Editing a nanobody against a Bacteroidota EGF-like domain-containing protein

The site on this EGF-like domain-containing protein from Bacteroidota posed a mixed chemical problem. It combined a loop rich in aspartates, several aromatic rings, and a set of nonpolar side chains on and around its strands. A nanobody had to cover the oily surfaces while leaving the charged and polar groups either solvated or suitably paired.

Target sequence: MFSMKSIRYVALSTLLTIGAFSAITYTSCNKDECKDVVCQNGGTCVDGTCTCTTGYEGTNCETAVRAKFIKTWTASDKVVATGTSIPAYSPIVTAGTSIVDIKISKFSDSYFTNEVKATVSGNTITIPVQEPDNDDYTVEGTGSYNATDKKITWTYTLKNPAGTAISYSGTWN

Starting nanobody: QLQLVESGGGLVQAGGSMRLSCAASRNIVTFIVGWHRQAPGKQRELVAKIEGDSTDYADSVKGRFTISRDNTKNTVYLQMNSLKVEDTAVYYCAAGRRFDDFIYWGQGTQVTVSS

Computed backbone of the complex, before any changes:
């Protein structure tokens, strides 16, 4: 960090000749772009902007990335190959073990008895391949959050013990 | 990893009643459970299934058989009334999930209806 030019002249160029313009240009001396910036949750200020630790976001790293997902959703999922809709349902997303983890109950209209575990990064939810019920039924998939309409768009696959896989798309509001 | 065990079979007179039980080794609330039967020399056929609160029956048993579930006991029942000699078969309990063929099968229980 170079601390330079605390002498910031007002950019009121109405007093200027060409030479006066050059004097104004060195008013940026000693500016610390981070002096009034507070980065929360262990974030670090670099050139006036917070760099957040894993699992945090926001201008000052004040918000857990997973927080926007933690609620009860209204889900409209369908089988990709046939377009067949399953009944609309209300999955519940709660906090998992670490700051980047979530748990999803009632996933795919309660296809599983136990919660589905997922991780979050930015606006992406990842369901790593897993057996929620320890019975050779597996799930894997990806959810994408759109901050404008606050919906999640899902693609996921359920596989039975015989190896038959069925892929779904979903929209959660 | 799901185990199913049938019980309650045996010999019964035509016109009689019998209840079969299917005990599961774990919670089966998220499964579709079906009762199937196989008479000697015949193909196995689905006679009743339950998914959530929804039930479905083969035409040959409608009005005579009732499938039900007790989730506190991890058990599915088949109540069979007005039994006919044609109902004589080995009865199997089977389970699978939405859009599956039935994956898990019990070993079966014999039902014999005498005239």
């Amino acid at each position: 960090m170079f601390s330079m030019k605390s002498i910031r002249y007002v950019a009121l160029s109405t007093l200027l000749t060409i030479g006066a313009f050059s004097a104004i240009t060195y008013t940026s001396c000693n500016k610390d772009e981070c002096k009034d910036v507070v980065c929360q949750n262990g974030g670090t200020c670099v050139d006036g902007t917070c760099t957040c630790t894993t699992g945090y976001e926001g201008t000052n790293c004040e918000t857990a990335v997973r927080a926007k997902f933690i609620k009860t959703w209204t889900a409209s999922d369908k089988v990709v190959a046939t377009g067949t809709s399953i009944p609309a349902y209300s999955p519940i997303v709660t906090a998992g073990t670490s700051i980047v983890d979530i748990k999803i109950s009632k996933f795919s209209d309660s296809y599983f008895t136990n919660e589905v575990k997922a991780t979050v990064s930015g606006n992406t939810i990842t369901i790593p391949v897993q057996e929620p019920d320890n019975d050779d039924y597996t799930v894997e998939g990806t959810g994408s959050y759109n901050a404008t309409d606050k919906k999640i768009t899902w693609t996921y696959t359920l596989k039975n013990p015989a190896g038959t896989a069925i892929s779904y798309s979903g929209t959660w509001n | 990893q799901l185990q199913l065990v049938e019980s309650g079979g045996g010999l019964v007179q035509a016109g009689g009643s019998m209840r079969l039980s299917c005990a599961a080794s774990r919670n089966i609330v998220t499964f579709i459970v079906g009762w199937h039967r196989q008479a000697p020399g015949k193909q196995r056929e689905l006679v009743a299934k339950i998914e959530g609160d929804s039930t479905d029956y083969a035409d040959s048993v409608k009005g005579r058989f009732t499938i039900s579930r007790d989730n506190t006991k991890n058990t599915v029942y088949l109540q069979m009334n007005s039994l006919k000699v044609e109902d004589t078969a080995v009865y199997y309990c089977a389970a699978g999930r939405r859009f599956d063929d039935f994956i898990y099968w019990g070993q079966g229980t014999q039902v014999t209806v005498s005239s």

All structures and outcomes here reflect how a computational model saw the interface, and none was measured at the bench. Residues are numbered sequentially along each chain, without an antibody numbering scheme. Each variant was made from and compared with the working design, the best found up to that point, which was initially the starting nanobody.

Variant 1 made the edits R98Q+I103V+Y104F in the binder's CDR3 loop. R98 had rested against target I86 and Y111 and hydrogen-bonded to target S108 and Y168. I103 had touched target P161, and Y104 had hydrogen-bonded to the backbone of target D135. The variant underperformed severely in silico and was discarded. It could not be placed reliably on the target. Glutamine may have been too short to replace the arginine, although the effects of the edits could not be separated.

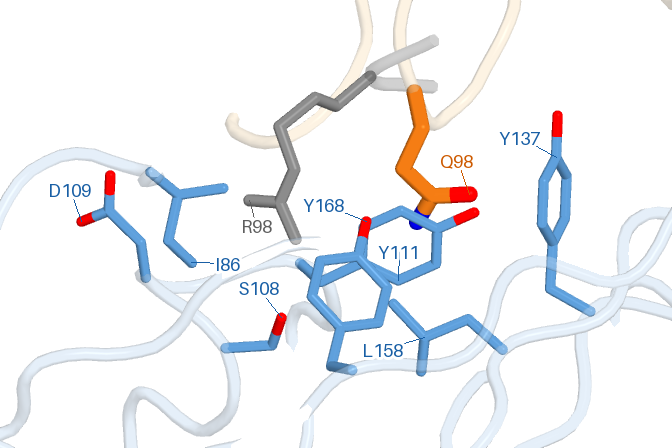
R98Q laid onto the earlier design's pose, with the old side chain in gray, the new one in orange, and target residues including I86, S108, Y111 and Y168 in blue. Only one of the repeated predictions is pictured each time, with dashes for its possible hydrogen bonds; only those that persist from model to model count as bonds in the text.

Variant 2 carried R97K alone. This CDR3 arginine had lain against target Y111, F112 and Y137, hydrogen-bonded to the Y111 backbone, and formed salt bridges with target D133 and D135. The variant was predicted to bind more tightly and became the working design. K97 kept the backbone bond and the contacts with both tyrosines but lacked the salt bridges, while binder F99 exchanged target I166 for T84. The slimmer cation may have fitted better among the rings, since the contacts alone did not explain the gain.

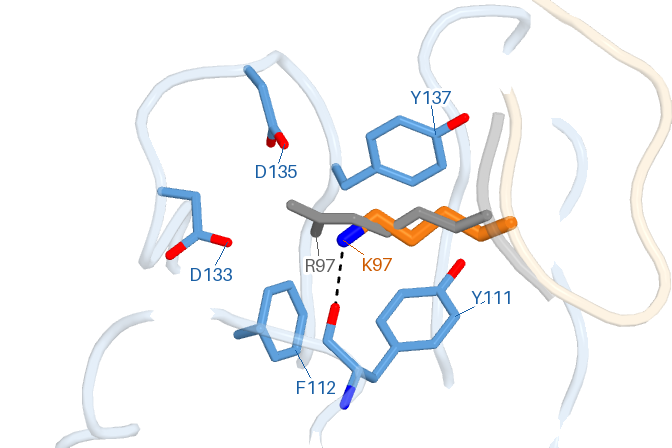
R97K with target Y111, F112, D133, D135 and Y137.

Variant 3 combined F31H+F99W+Y104M. F31, in CDR1, had touched target Y137, and F99, in CDR3, had sat on a largely nonpolar patch formed by target V79, T84, I86 and Y168. Y104 had contacted target P161 and the D135 backbone. Predicted binding was much weaker, and the edits were dropped. H31 hydrogen-bonded to target D135, W99 lost T84 and hydrogen-bonded to Y168, and M104 retained only P161. The bulkier indole may have suited the patch poorly, though either accompanying edit could have contributed.

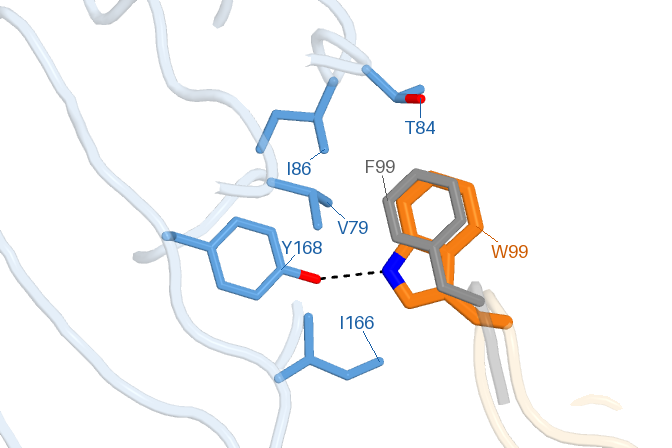
F99W with target V79, T84, I86, I166 and Y168.

Variant 4, F31Y+I103V+Y104E, changed the ring beside target Y137, the isoleucine on target P161, and the tyrosine bonded to the target D135 backbone. It outperformed the working design in silico, and all three edits were carried forward. Y31 stayed against Y137 and added a hydrogen bond to D135. V103 still rested on P161, which E104 only grazed. The new hydroxyl plausibly helped by engaging the acidic loop without sacrificing the ring, but it was not tested alone.

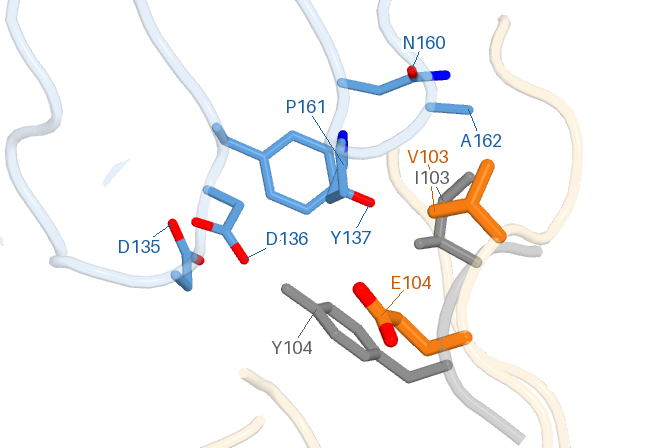
I103V+Y104E with target residues including D135, Y137, N160 and P161.

Variant 5 introduced K97T+F99I+D100Y. K97 had lain against target Y111 and Y137 and by now also formed a salt bridge with target D135. F99 had covered the nonpolar patch, and D100 had touched target N160. The variant was predicted to bind far more weakly and was rejected. No dependable bound arrangement emerged. Short, branched side chains at binder positions 97 and 99 probably could not reach the surfaces that lysine and phenylalanine had covered.

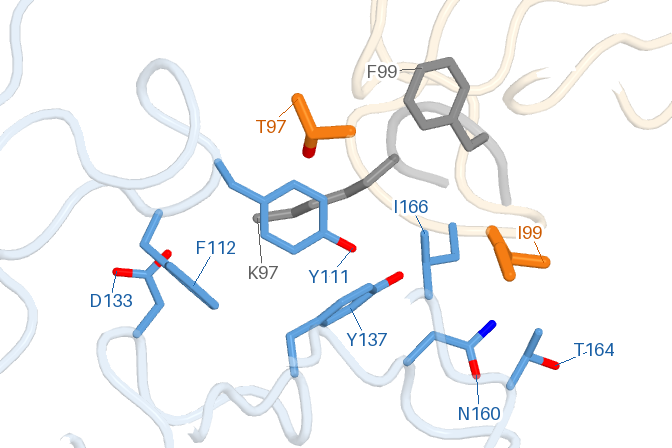
K97T+F99I with target residues including Y111, F112, Y137 and I166.

In variant 6, G96E+K97F+F99I, the same lysine and phenylalanine were replaced along with a glycine that had brushed target Y137. This combination underperformed by a wide margin in silico and was not kept. The nanobody shifted on the target. E96 found no stable partner, F97 touched target Y111 without the backbone hydrogen bond, and I99 scarcely reached target T84. Losing both the lysine's amine and the broad ring at position 99 may have unseated the loop.

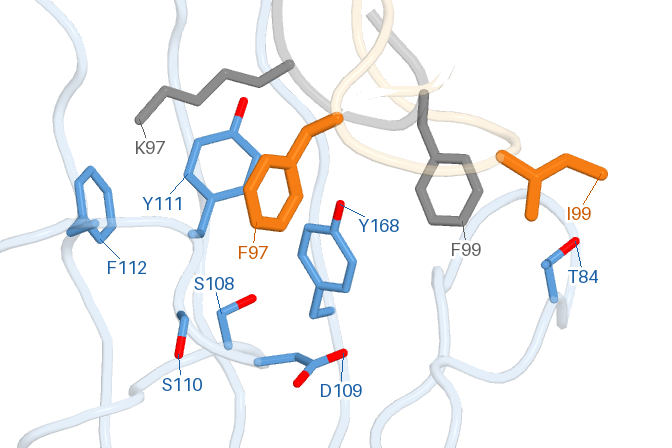
K97F+F99I with target residues including T84, Y111, F112 and Y168.

Variant 7 carried N27L+V29N+F99Y. In CDR1, N27 had grazed target T113 and V29 had made no consistent contact, while F99 had occupied the nonpolar patch. Binding was predicted to be weaker, so the working design stood. L27 and N29 only skimmed T113, and Y99 kept target V79, I86 and Y168 but lost T84. A hydroxyl may have been unwelcome on this oily surface, although the CDR1 edits could also have carried a cost.

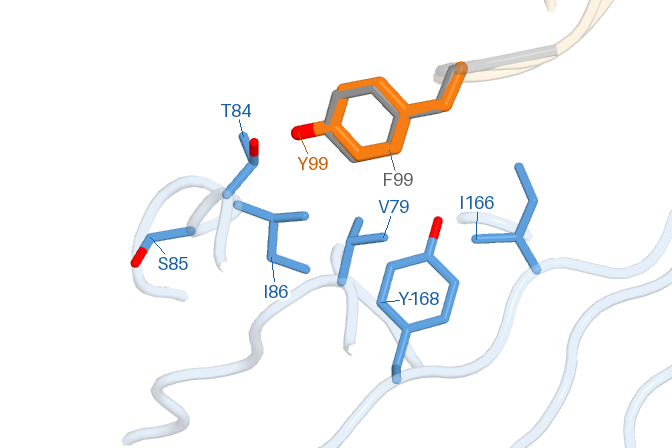
F99Y with target residues including V79, T84, I86 and Y168.

Variant 8 made the single edit R98N. The arginine had stretched along target I86 and Y168, hydrogen-bonding to Y168 and to both the side chain and backbone of target S108. The variant was predicted to bind much more weakly and was discarded. Its position on the target was unresolved. This result isolated the importance of R98 and suggested that polarity alone was insufficient, since asparagine can donate hydrogen bonds but lacks arginine's reach and charge.

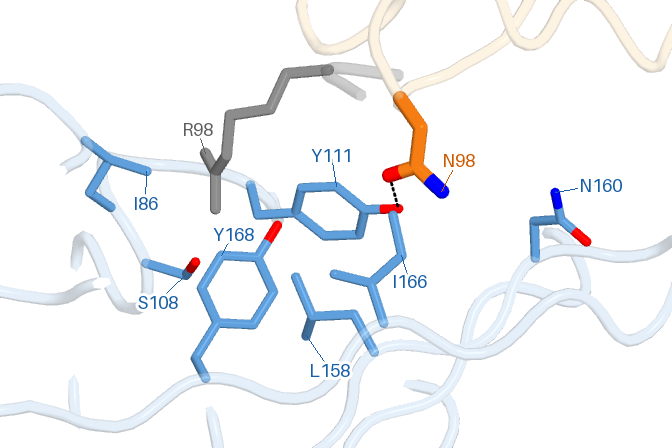
R98N with target residues including I86, S108, Y111 and Y168.

Variant 9, F99M+D100Q+V103E, altered the binder residues that had touched the nonpolar patch, target N160 and target P161, respectively. In silico it underperformed heavily, and none of its edits was retained. Q100 hydrogen-bonded to target Y111 and E103 to target N160, but M99 made only glancing contact with the patch, and binder R98 lost its hydrogen bond to target Y168. The added polar contacts apparently could not compensate for the loss of a well-seated ring.

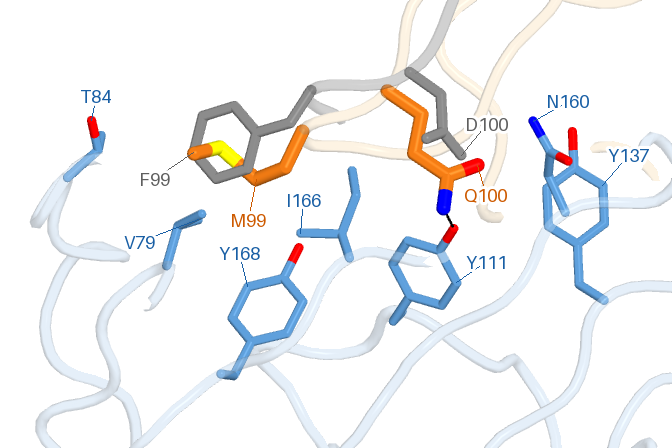
F99M+D100Q with target residues including V79, Y111, N160, I166 and Y168.

Variant 10 combined Y31W+G96S+K97T. All three original residues had touched target Y137, the glycine only faintly. Y31 and K97 had also engaged target D135, and K97 had bonded to the target Y111 backbone. Much weaker binding was predicted, leaving the working design unchanged. The complex was too uncertain for contacts to be assigned. As in variant 5, threonine may have been too short for position 97, but that edit never appeared alone.

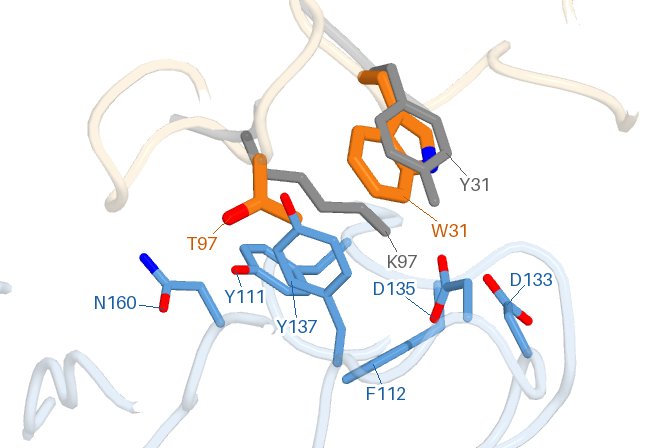
Y31W+K97T laid onto the earlier design's pose, with target residues including Y111, D135 and Y137.

Variant 11 tested F99W by itself, replacing the ring that had covered target V79, T84, I86 and Y168. It underperformed in silico and was set aside. W99 still met V79, T84 and I86 but no longer lay against Y168, and neighbouring binder D100 lost its contact with target N160. The patch therefore seemed to select for ring size and shape as well as hydrophobicity.

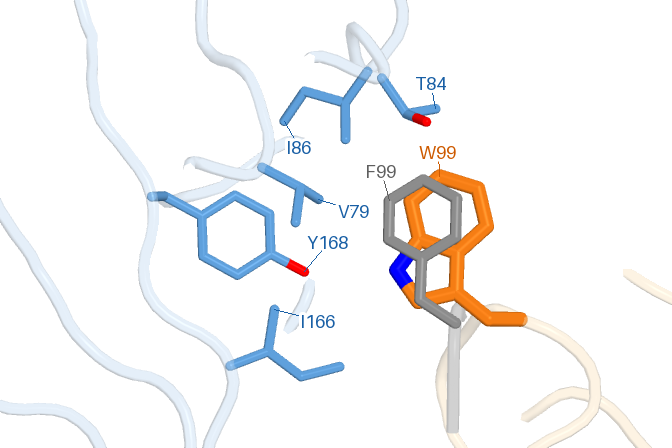
F99W beside target V79, T84, I86, I166 and Y168.

Variant 12 carried T30V+R98F+E104I. T30 had rested on target Y111, F112 and T113, R98 had hydrogen-bonded to target S108 and Y168, and E104 had grazed target P161. The variant was predicted to bind far more weakly and was dropped. V30 kept only T113, and I104 brushed target Y137. F98 settled against target Y111, L158 and I166, while binder F99 lost target V79. Given variant 8, removal of the arginine was the likeliest cause, as a phenyl ring could not reproduce its hydrogen bonds.

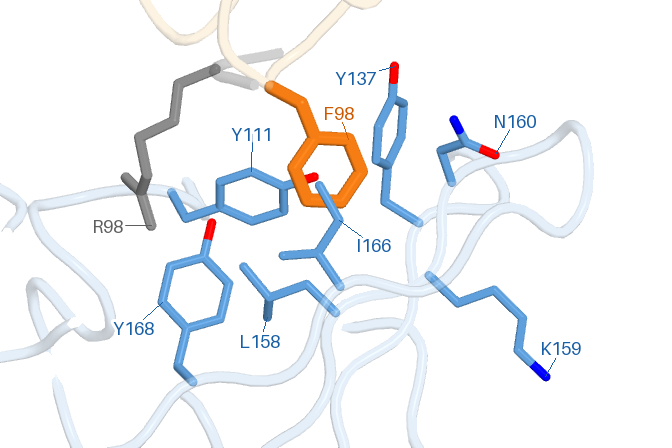
R98F with target residues including Y111, L158, I166 and Y168.

Variant 13 made the CDR1 edit R26K. The arginine had touched target D135 and hydrogen-bonded to the backbone of target D133 and N134. Predicted binding was essentially unchanged, and the working design kept R26. K26 preserved only the bond to N134, and binder K97 lost its salt bridge with D135. Either long cation seemed adequate beside the acidic loop.

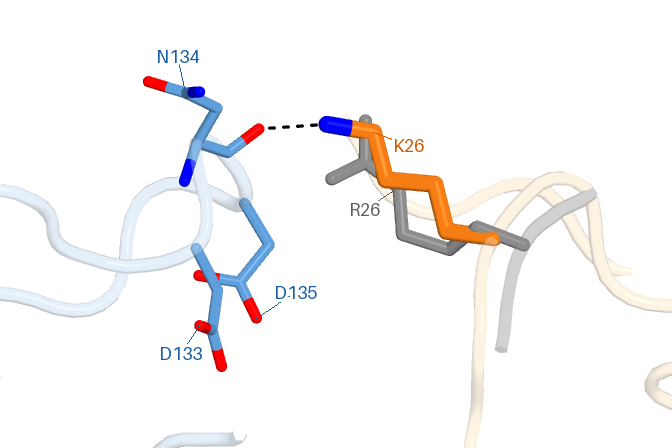
R26K with target D133, N134 and D135.

Variant 14 combined T30V+E51D+D100S. T30 had lain against target Y111, F112 and T113, E51 in CDR2 had lacked a steady partner, and D100 had touched target N160. The variant outperformed the working design in silico and replaced it. V30 contacted F112 and T113, D51 remained unengaged, and S100 lightly touched target N160, T164 and I166. Binder R98 regained target Y111, and binder Q1 formed a main-chain hydrogen bond with target N134. Removing a negative charge at position 100 may have helped near an acidic site, but no edit could be credited individually.

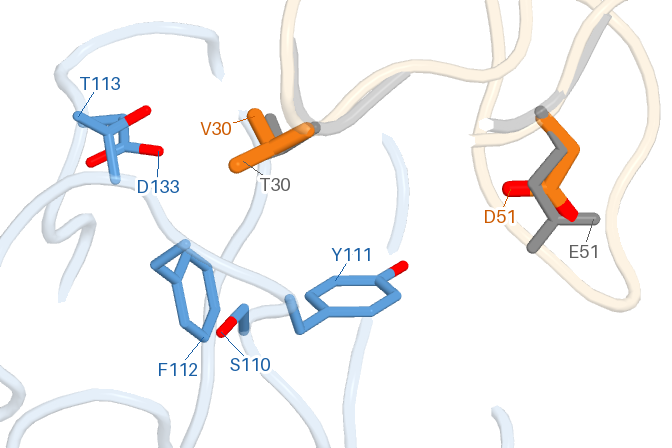
T30V+E51D with target residues including Y111, F112 and T113.

Variant 15, V30T, restored threonine where valine had touched target F112 and T113. The two designs performed about equally in silico, so V30 stayed. T30 added contact with target Y111, and binder Y31 recovered a contact with target Y137 that had lapsed in variant 14. These similarly shaped side chains appeared interchangeable, suggesting that the preceding gain came from E51D, D100S or both.

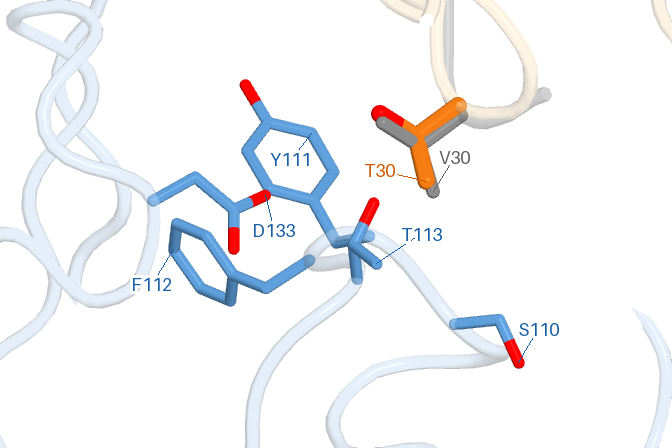
V30T with target S110, Y111, F112, T113 and D133.

Variant 16 introduced R26G+A95M+S100I. R26 had hydrogen-bonded to the target D133 backbone, A95 had grazed target Y137, and S100 had skimmed target N160, T164 and I166. The variant was predicted to bind much more weakly and was rejected. G26 made no lasting contact, and M95 still only grazed Y137. I100 pressed against N160 and I166, while binder R98 lost its hydrogen bond to target Y168. Losing the cation at position 26 or crowding CDR3 could each have been responsible.

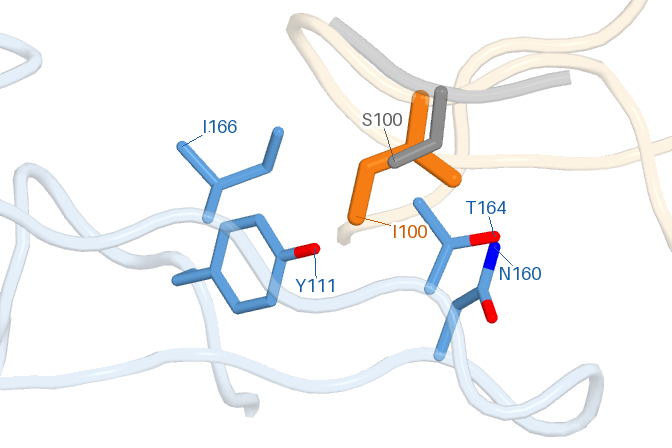
S100I with target Y111, N160, T164 and I166.

The best design overall was variant 14, which carried T30V+F31Y+E51D+R97K+D100S+I103V+Y104E. It was predicted to bind far more tightly than the starting nanobody, and its interface was modelled with confidence.

Final nanobody: QLQLVESGGGLVQAGGSMRLSCAASRNIVVYIVGWHRQAPGKQRELVAKIDGDSTDYADSVKGRFTISRDNTKNTVYLQMNSLKVEDTAVYYCAAGKRFSDFVEWGQGTQVTVSS

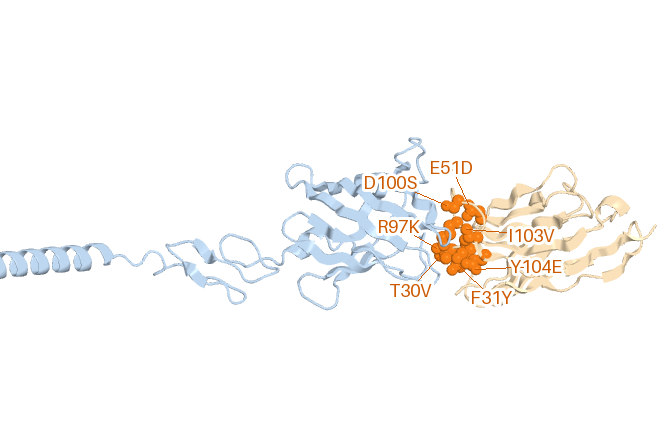
The whole final complex, with the target in pale blue, the binder in pale orange, and side chains that differ from the start as orange spheres.

Taken together, the predictions favored an interface carried by binder positions 97 to 99. Position 97 did best with lysine, which lay against target Y111 and Y137 and reached the Y111 backbone. Position 98 called for arginine, long enough to cross target I86 and hydrogen-bond to S108 and Y168. Position 99 did best with phenylalanine on target V79, T84, I86 and Y168. Around this core, the favored design had a long cation at 26, a small branched residue at 30, a tyrosine at 31 bonded to target D135, serine at 100, and valine at 103 against target P161, although the last three were never tested singly.

The predictions argued against replacing R98 or enlarging F99 to tryptophan. On the less direct evidence of combined edits, they also disfavored threonine or phenylalanine at 97, and tyrosine, isoleucine or methionine at 99. Extra salt bridges to the acidic loop were a poor guide to predicted affinity, and new peripheral contacts did not rescue variants that had given up the lysine, arginine and phenylalanine core.